# An antibody Fv against an Acinetobacter DUF4468 protein

Our starting design is an antibody Fv, a heavy chain (HC) paired with a light chain (LC), set against a DUF4468 domain-containing protein from Acinetobacter.

Starting design: VH: EVQLVESGGGLVQPGGSLRLSCAASGFTFSEYKMHWVRQAPGKGLEWVASINLYNGKIYYADSVKGRFTISADTSKNTAYLQMNSLRAEDTAVYYCARDLGPPDEPGLYFFAYWGQGTLVTVSS VL: DIQMTQSPSSLSASVGDRVTITCRASQSIHSFLAWYQQKPGKAPKLLIYSASSLLSGVPSRFSGSRSGTDFTLTISSLQPEDFATYYCQQVYRYPYTFGQGTKVEIK

Target: MNKQYILLISLLLAPTVNANLPRTKPLFAQMKNNQLCIFIQDDKASLGYENRAYVYTTNLDELSSRSDDYEKIYYNIEIPKGFKNCISIPLDHIERNKPHDIFIELDKTYSFRICISDKNQIYRVDQSQKCSNELYEVKEQKAQSLLDRIFAKIKEILARLFG

Predicted starting complex, target first:
């Protein structure tokens, strides 16, 4: 067996450190028909209590009206796993150039933090809770997630063979 | 392990001043929010002030605005509550607390870690 | 400001009883609701976060639920160590208000 390949694969699969936080799982989005369309990438997701998906937004700007936040309970829906069946949020609930948390509560909670520009582009929020100049790019995140999944599977297979 | 230790409580006359300290350890101090919560003898909990060390934002309860100042020294991992123009109704045990997660993680704003408290008595 | 109305203010119960404490928010706070336990002379202890999530190390007899702006803490079978005062708190918007508390006493 070639030890060179094992070492290279192991180096590519180093875990992140913050495993103990009870953080939410990743939420993803694209613009669709001038609405924010959100979905998850979790094969094991199921609907929550009473077959609910609870969707809401939180404007992080303290001066913003709370009445503009989106809030809706969806019952007995197909879990939004991609662009075709994503859940649409009208943009009149999302103040431009202000950071927002977006949530889907299923059996687990999924979220991400974004800004929407005046040109309806999705931007990342920086560590200071301010809108950044970094464009949100779903294709790059999907490619990285796929690579992460492939490397995790390789690590599992190697652990069974040599462990 | 996360530890918070308050100090600086004591007896003070109305109109006086006192500075409380909250010494923090076991986490990256500058990445979190810190809170002050008080509890008058035999009474419930009242939120007093918060500082977001991550973005610098500060918030106060209406009952203390203009009289209390929250601050922090990240080189000493210490949060402070400067209390001026003290009144009898400010008599309480003062706790410092930290969120469950840092403010860059959505939804983790619950006060998971608390100090032992320090007593402030405002009496003539 | 968001008001948190907690009830009852006190109750008497026996070991083994099912105990229910309620908290009502004056407006929607989504799931930004915590439950705390406090024993005399001690700091509050977080039990439930996000309305219904059990903090690691908290016994499974504790549970939380939400219906609109009504929140419930349930202790399914009261134990001797559960005699304490319980508080709800919203962390949706500043000021982060607490309920007035519920004292659970031994019968």
């Amino acid at each position: 067996m070639n030890k060179q390949y094992i070492l290279l694969i192991s180096l590519l699969l180093a875990p992140t450190v913050n495993a103990n936080l009870p953080r939410t799982k990743p939420l993803f989005a694209q613009m669709k028909n001038n609405q924010l369309c959100i979905f998850i990438q979790d094969d094991k997701a199921s609907l929550g209590y009473e077959n609910r998906a609870y969707v809401y937004t939180t404007n992080l700007d303290e001066l913003s009206s709370r009445s503009d936040d989106y809030e809706k309970i969806y019952y007995n829906i197909e879990i939004p796993k991609g662009f075709k069946n994503c859940i649409s949020i009208p943009l009149d609930h999302i103040e431009r150039n202000k950071p927002h948390d977006i949530f889907i509560e299923l059996d687990k909670t999924y979220s991400f933090r974004i800004c929407i520009s005046d040109k309806n582009q999705i931007y990342r929020v920086d560590q200071s809770q301010k809108c950044s100049n970094e464009l949100y790019e779903v294709k790059e995140q999907k490619a990285q997630s796929l690579l992460d999944r492939i490397f995790a599977k390789i690590k599992e297979i190697l652990a069974r063979l040599f462990g | 392990e996360v530890q918070l230790v308050e100090s600086g409580g004591g007896l003070v006359q109305p109109g006086g001043s006192l500075r409380l300290s909250c010494a923090a350890s076991g986490f990256t101090f500058s990445e979190y929010k810190m809170h002050w919560v008080r509890q008058a003898p035999g009474k419930g909990l009242e939120w007093v002030a918060s500082i977001n060390l991550y973005n610098g934002k500060i918030y106060y309860a209406d009952s203390v605005k203009g009289r209390f100042t929250i601050s922090a020294d990240t080189s000493k991992n210490t949060a402070y509550l400067q209390m001026n123009s003290l009144r009898a109704e400010d008599t309480a045990v003062y706790y410092c607390a930290r969120d469950l997660g840092p403010p860059d993680e959505p939804g983790l704003y619950f006060f998971a870690y608390w100090g032992q408290g320090t007593l402030v008595t405002v009496s003539s | 400001d968001i008001q948190m109305t907690q009830s009852p203010s006190s109750l008497s119960a026996s070991v083994g009883d099912r105990v229910t404490i309620t908290c009502r928010a004056s407006q929607s706070i989504h799931s930004f609701l915590a439950w705390y336990q406090q024993k005399p002379g001690k700091a509050p202890k977080l039990l439930i976060y996000s309305a219904s999530s059990l903090l690691s190390g908290v016994p499974s007899r504790f549970s939380g639920s939400r219906s609109g702006t009504d929140f419930t803490l349930t202790i399914s079978s009261l134990q001797p160590e559960d005699f304490a005062t319980y508080y709800c708190q919203q962390v949706y918007r500043y000021p982060y208000t607490f309920g007035q508390g519920t004292k659970v006493e031994i019968k």

All structures and outcomes here are computed, and none has been checked by experiment. Numbering is sequential along each chain.

HC CDR-H3 reaches from the target's L21–R23 loop to strand residues D101, F103 and R113, while CDR-H2 meets target Q127–Q129 and E62. LC CDR-L1 lies against target Y54, Y56 and E71, and CDR-L3 faces target R66 and D69. Each variant is built on the reference, the best design so far, and compared with it.

## The LC framework and CDR-L3

We begin with LC Y49I, at a framework tyrosine resting on target P22. Computed binding holds level, so the reference stands. Isoleucine also touches the proline, suggesting that this nonpolar contact needs no aromatic ring.

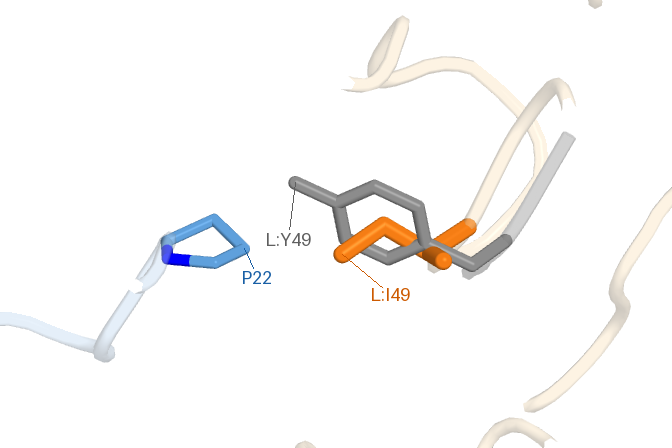
LC Y49I beside target P22, with the old side chain gray, the new one orange and target residues blue. The close-ups each come from a single predicted structure, whose polar contacts are dashed; some don't hold up in repeat predictions, and the text doesn't count them.

LC R93A shortens an arginine that lies against target R66, positive beside positive. Computed binding goes up, and this variant becomes the reference. Alanine makes no lasting contact, so the gain plausibly comes from relieving repulsion.

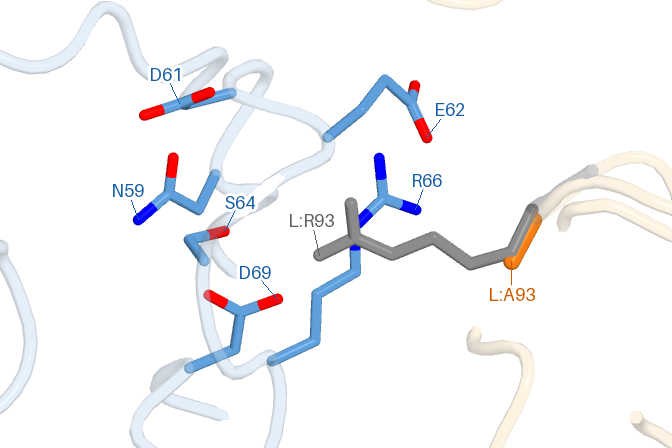
LC R93A, with target E62, R66 and D69.

## CDR-H3 and CDR-L3

Next is HC E105T, where the glutamate packs against target R23 and forms a salt bridge with it. Computed binding goes down. Threonine only grazes target T24, and hydrogen bonds to target Q129, E71 and D69 disappear elsewhere. The cost may lie in those wider changes as well as the lost bridge.

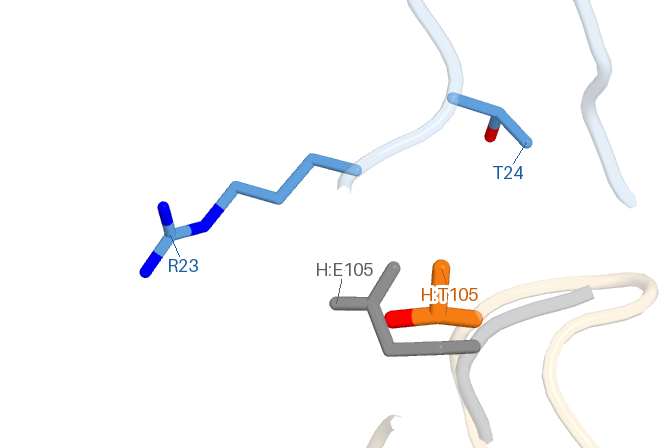
HC E105T, with target R23 and T24.

LC Y92 leans on target R66, hydrogen-bonds to it through the backbone, and also bonds to target D69. With LC Y92L, computed binding is essentially unchanged, and we keep the tyrosine. Leucine preserves the R66 contacts, while LC H30 picks up a bond to D69, perhaps compensating.

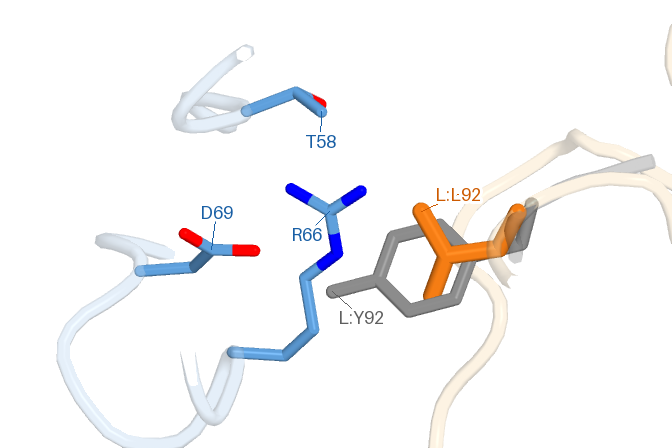
LC Y92L, with target T58, R66 and D69.

HC G107D adds an acidic side chain where glycine just brushes target D101 and F103. Computed binding falls sharply, and the model cannot place the antibody reliably. Aspartate might crowd the site, repel D101 or disfavor a backbone shape that glycine allows.

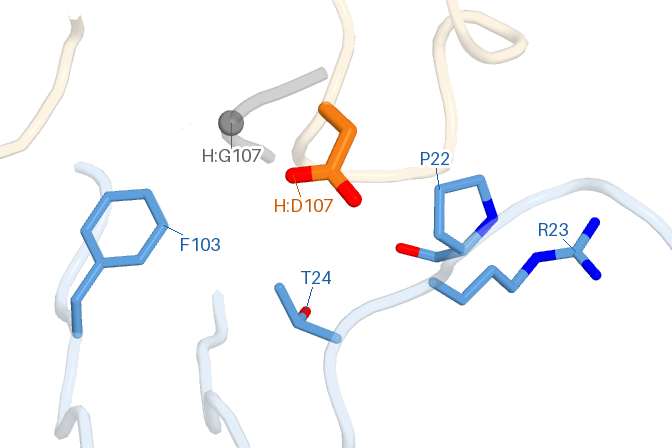
HC G107D laid onto the reference pose, with target P22, R23, T24 and F103.

## CDR-L1 and the middle of CDR-H3

LC H30K replaces a histidine lying against target Y56 and E71. Up goes computed binding, and we carry the lysine forward alongside LC A93. It keeps that packing and adds a salt bridge to target D69, although LC Y92 loses its bond there. A long, positive side chain seems well suited to this acidic patch.

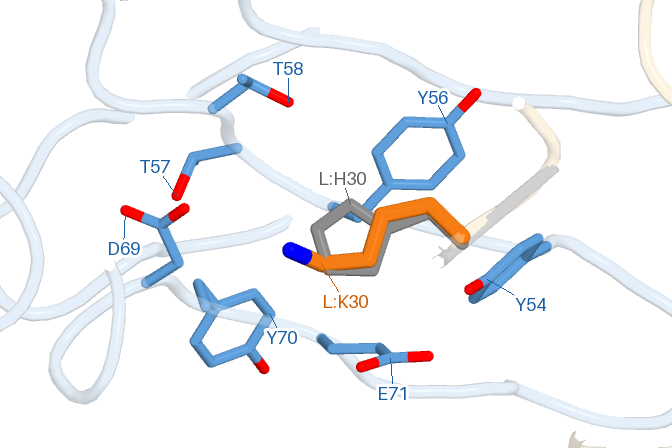
LC H30K, with target Y56, D69 and E71.

Next door, LC S31A removes a hydroxyl that hydrogen-bonds to the target's E105. The result is a drop in computed binding. Alanine touches target Y56 instead, apparently a poor exchange for a bond to a carboxylate.

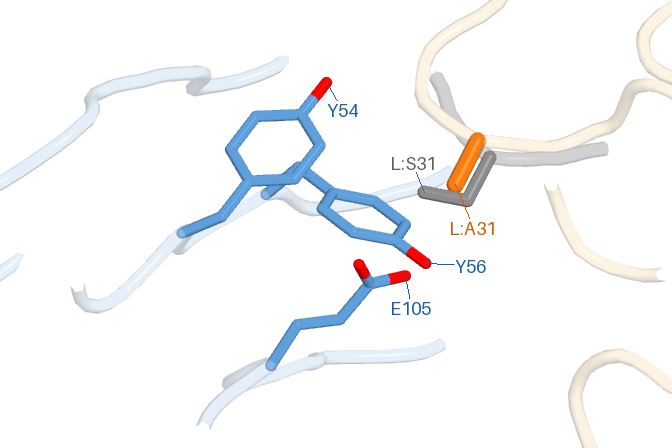
LC S31A, with target Y54, Y56 and E105.

Now we combine HC P106A, G107A and L108R. The proline sits on target D101 and F103, the glycine skims them, and the leucine covers target L21 and P22. Computed binding goes down steeply, leaving no trustworthy pose. Altered loop shape and a charge on a nonpolar patch are both plausible causes, but we cannot separate the mutations.

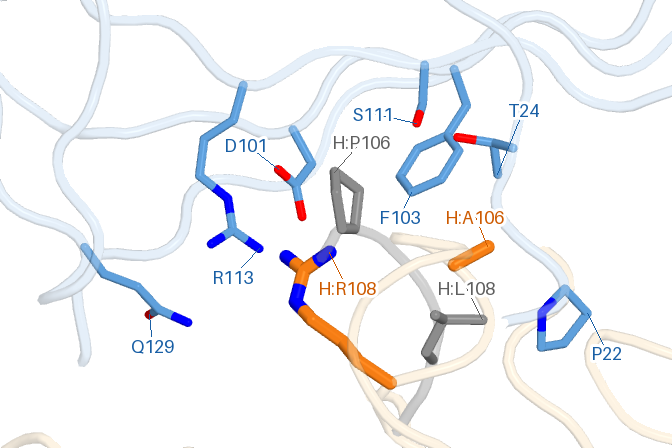
HC P106A and L108R laid onto the reference pose, with target P22, D101, F103 and R113.

## The target's loops around Q129 and R66

This variant joins HC Y54G, HC P103I and LC A93R. In the reference, HC Y54 bonds to target Q127 and packs against Q127 and S128, HC P103 makes backbone hydrogen bonds to target R113 and Q129, and LC A93 has no stable partner. Computed binding rises, and all three mutations enter the reference.

HC G54 now bonds through its backbone to target S128. HC I103 keeps the backbone bonds and adds packing on target Q129, which also gains a bond from HC N52. The restored LC R93 is again near target R66, but now forms a salt bridge with target D69, while LC K30 shifts its bridge to target E71. HC K57 likewise switches from target E62 to D61. The new pairing may offset the arginine's repulsion, though no single mutation can take the credit.

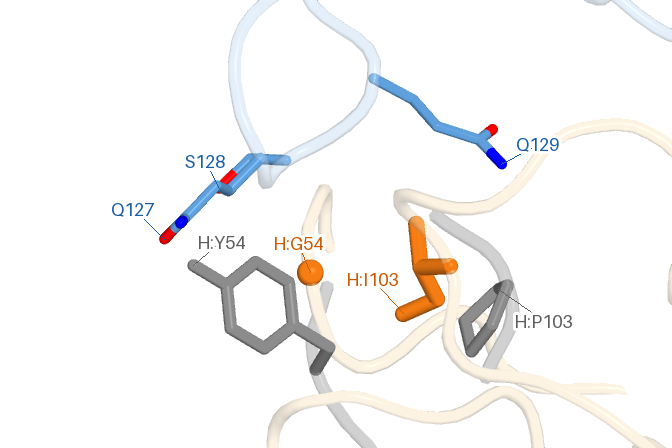
HC P103I and Y54G, with target Q127, S128 and Q129.

LC R93Y replaces that arginine, with its contacts to target R66 and D69. Computed binding hardly moves, so arginine stays. Tyrosine settles against target S64 and S65. Losing an attraction and a repulsion together may roughly cancel out.

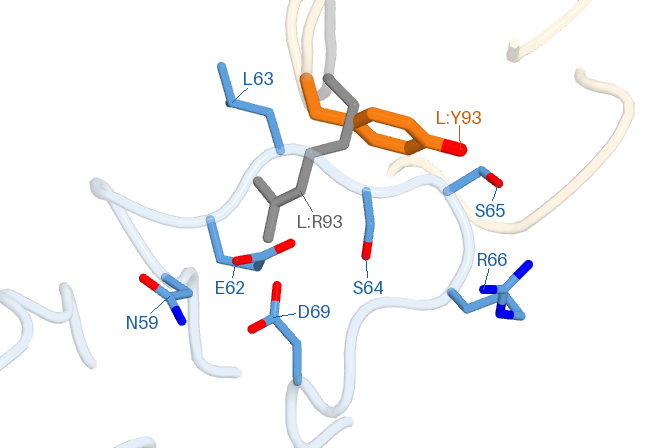
LC R93Y, with target S64, S65, R66 and D69.

## Along CDR-H3

HC L100R, P102G and P106A alter residues that rest, respectively, on target P22, on L21, and on D101 and F112. Computed binding takes a large fall. Arginine packs on target L21 and bonds to its backbone, glycine loses contact, and alanine touches target D101 and F103. HC L108 also leaves L21. Removing two prolines may loosen the loop, but the arginine could be responsible too.

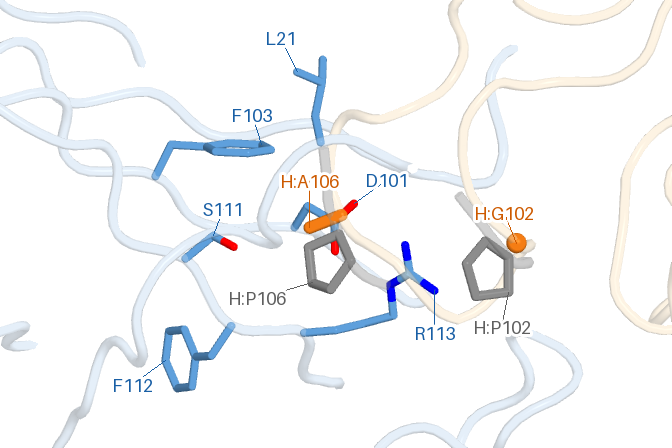
HC P106A and P102G, with target L21, D101, F103 and F112.

Then come HC I103V, HC E105V and LC S52Y. The isoleucine holds target R113 and Q129, the glutamate touches target L21 and pairs with R23, and the serine has no regular contact. Computed binding stays about level, and the reference is retained. HC V103 keeps the R113 backbone bond and Q129 packing, HC V105 only skims target R23 and R113, and LC Y52 grazes target E105.

So the R23 salt bridge can be lost without a net cost in this combination. The contacts do not explain the contrast with HC E105T.

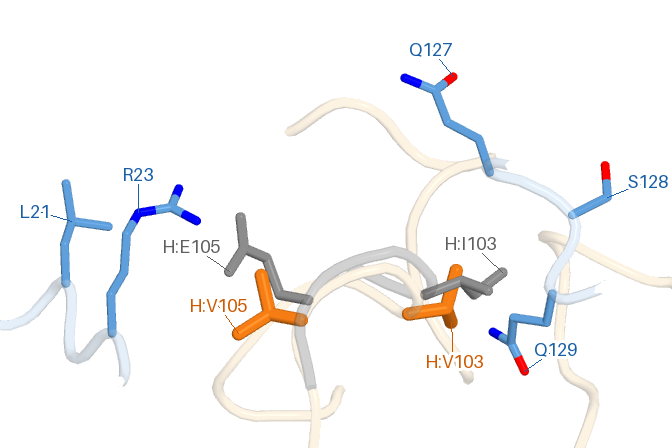
HC I103V and E105V, with target L21, R23 and Q129.

HC P106I changes only the proline on target D101 and F112. We see no clear shift in computed binding, and proline stays. Isoleucine extends the contact to target F103, S111 and R113, while HC G54 loses its bond to target S128. Proline is evidently not essential here, and broader contact need not bring a gain.

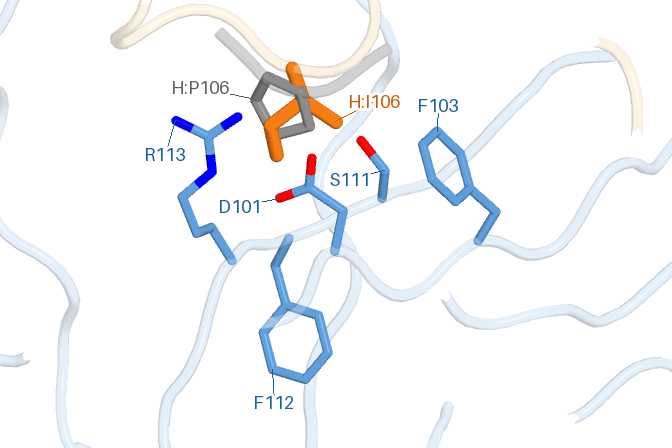
HC P106I, with target D101, F103, S111, F112 and R113.

## Around target L63, P22 and E105

HC Y59M changes a residue lying on target E62 and L63, and it comes with HC L100I and LC Y49T, both at residues touching target P22. Computed binding is much the same, so none is adopted. Methionine keeps L63, isoleucine keeps P22, and threonine scarcely reaches the proline. These positions appear fairly tolerant, at least together.

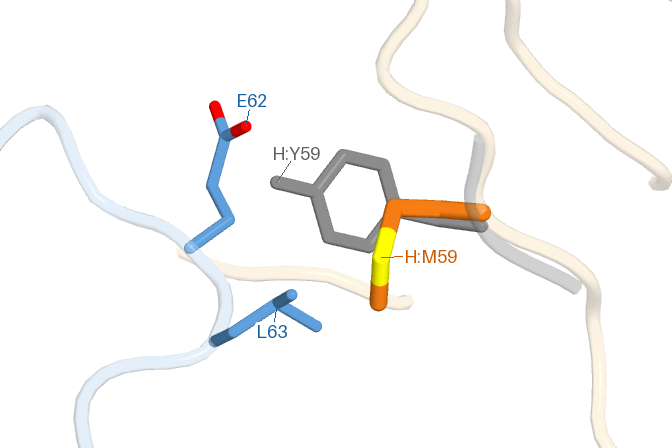
HC Y59M, with target E62 and L63.

LC S31F puts an aromatic ring in place of the serine bonded to target E105. Computed binding declines. Phenylalanine packs against target Y54 and E105 but cannot supply the hydrogen bond. With both a small and a large nonpolar replacement losing ground, the hydroxyl is probably what matters.

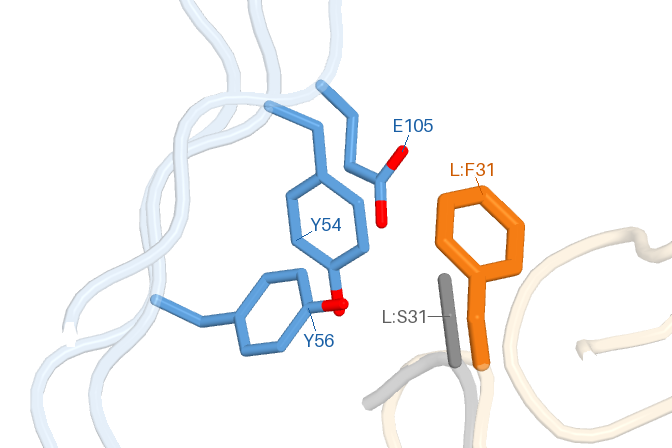
LC S31F, with target Y54, Y56 and E105.

## What this target asks of a binder

The best design overall carries LC H30K, HC Y54G and HC P103I, with LC R93 back as it began. Its computed binding is far above that of the start, and its pose is modelled with confidence.

Final design: VH: EVQLVESGGGLVQPGGSLRLSCAASGFTFSEYKMHWVRQAPGKGLEWVASINLGNGKIYYADSVKGRFTISADTSKNTAYLQMNSLRAEDTAVYYCARDLGPIDEPGLYFFAYWGQGTLVTVSS VL: DIQMTQSPSSLSASVGDRVTITCRASQSIKSFLAWYQQKPGKAPKLLIYSASSLLSGVPSRFSGSRSGTDFTLTISSLQPEDFATYYCQQVYRYPYTFGQGTKVEIK

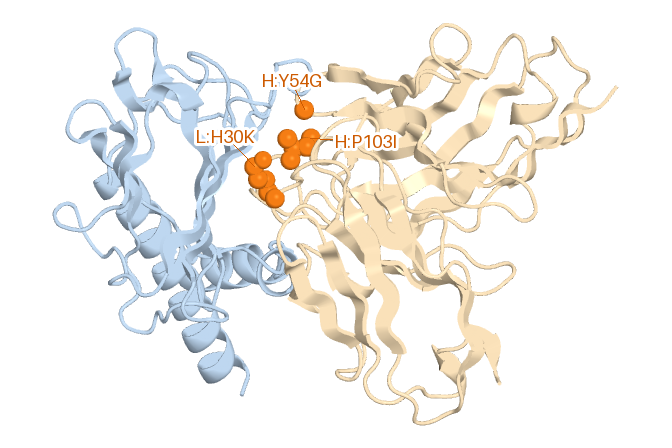
The final complex, with the target pale blue, the binder pale orange and side chains that differ from the start as orange spheres.

On the LC, the predictions favor a positive side chain at 30, near target D69 and E71, and a small hydrogen-bond donor at 31 for target E105. Nonpolar replacements at 31 are best avoided. Arginine at 93 appears acceptable beside target R66 when it can also pair with D69.

On the HC, they favor a CDR-H3 with nonpolar residues at 100, 102 and 108 over target L21 and P22, proline or isoleucine at 106, and glycine at 107. Glutamate at 105, facing target R23, is the safer choice, though not indispensable. Glycine at 54 and a branched nonpolar residue at 103 suit the target's S128–Q129 loop, with the caveat that they were tested only in combinations.

LC 49, LC 92 and HC 59 seem to leave room for choice. The largest predicted losses come from aspartate at HC 107, and from CDR-H3 combinations that trade a leucine for arginine while replacing proline with smaller residues.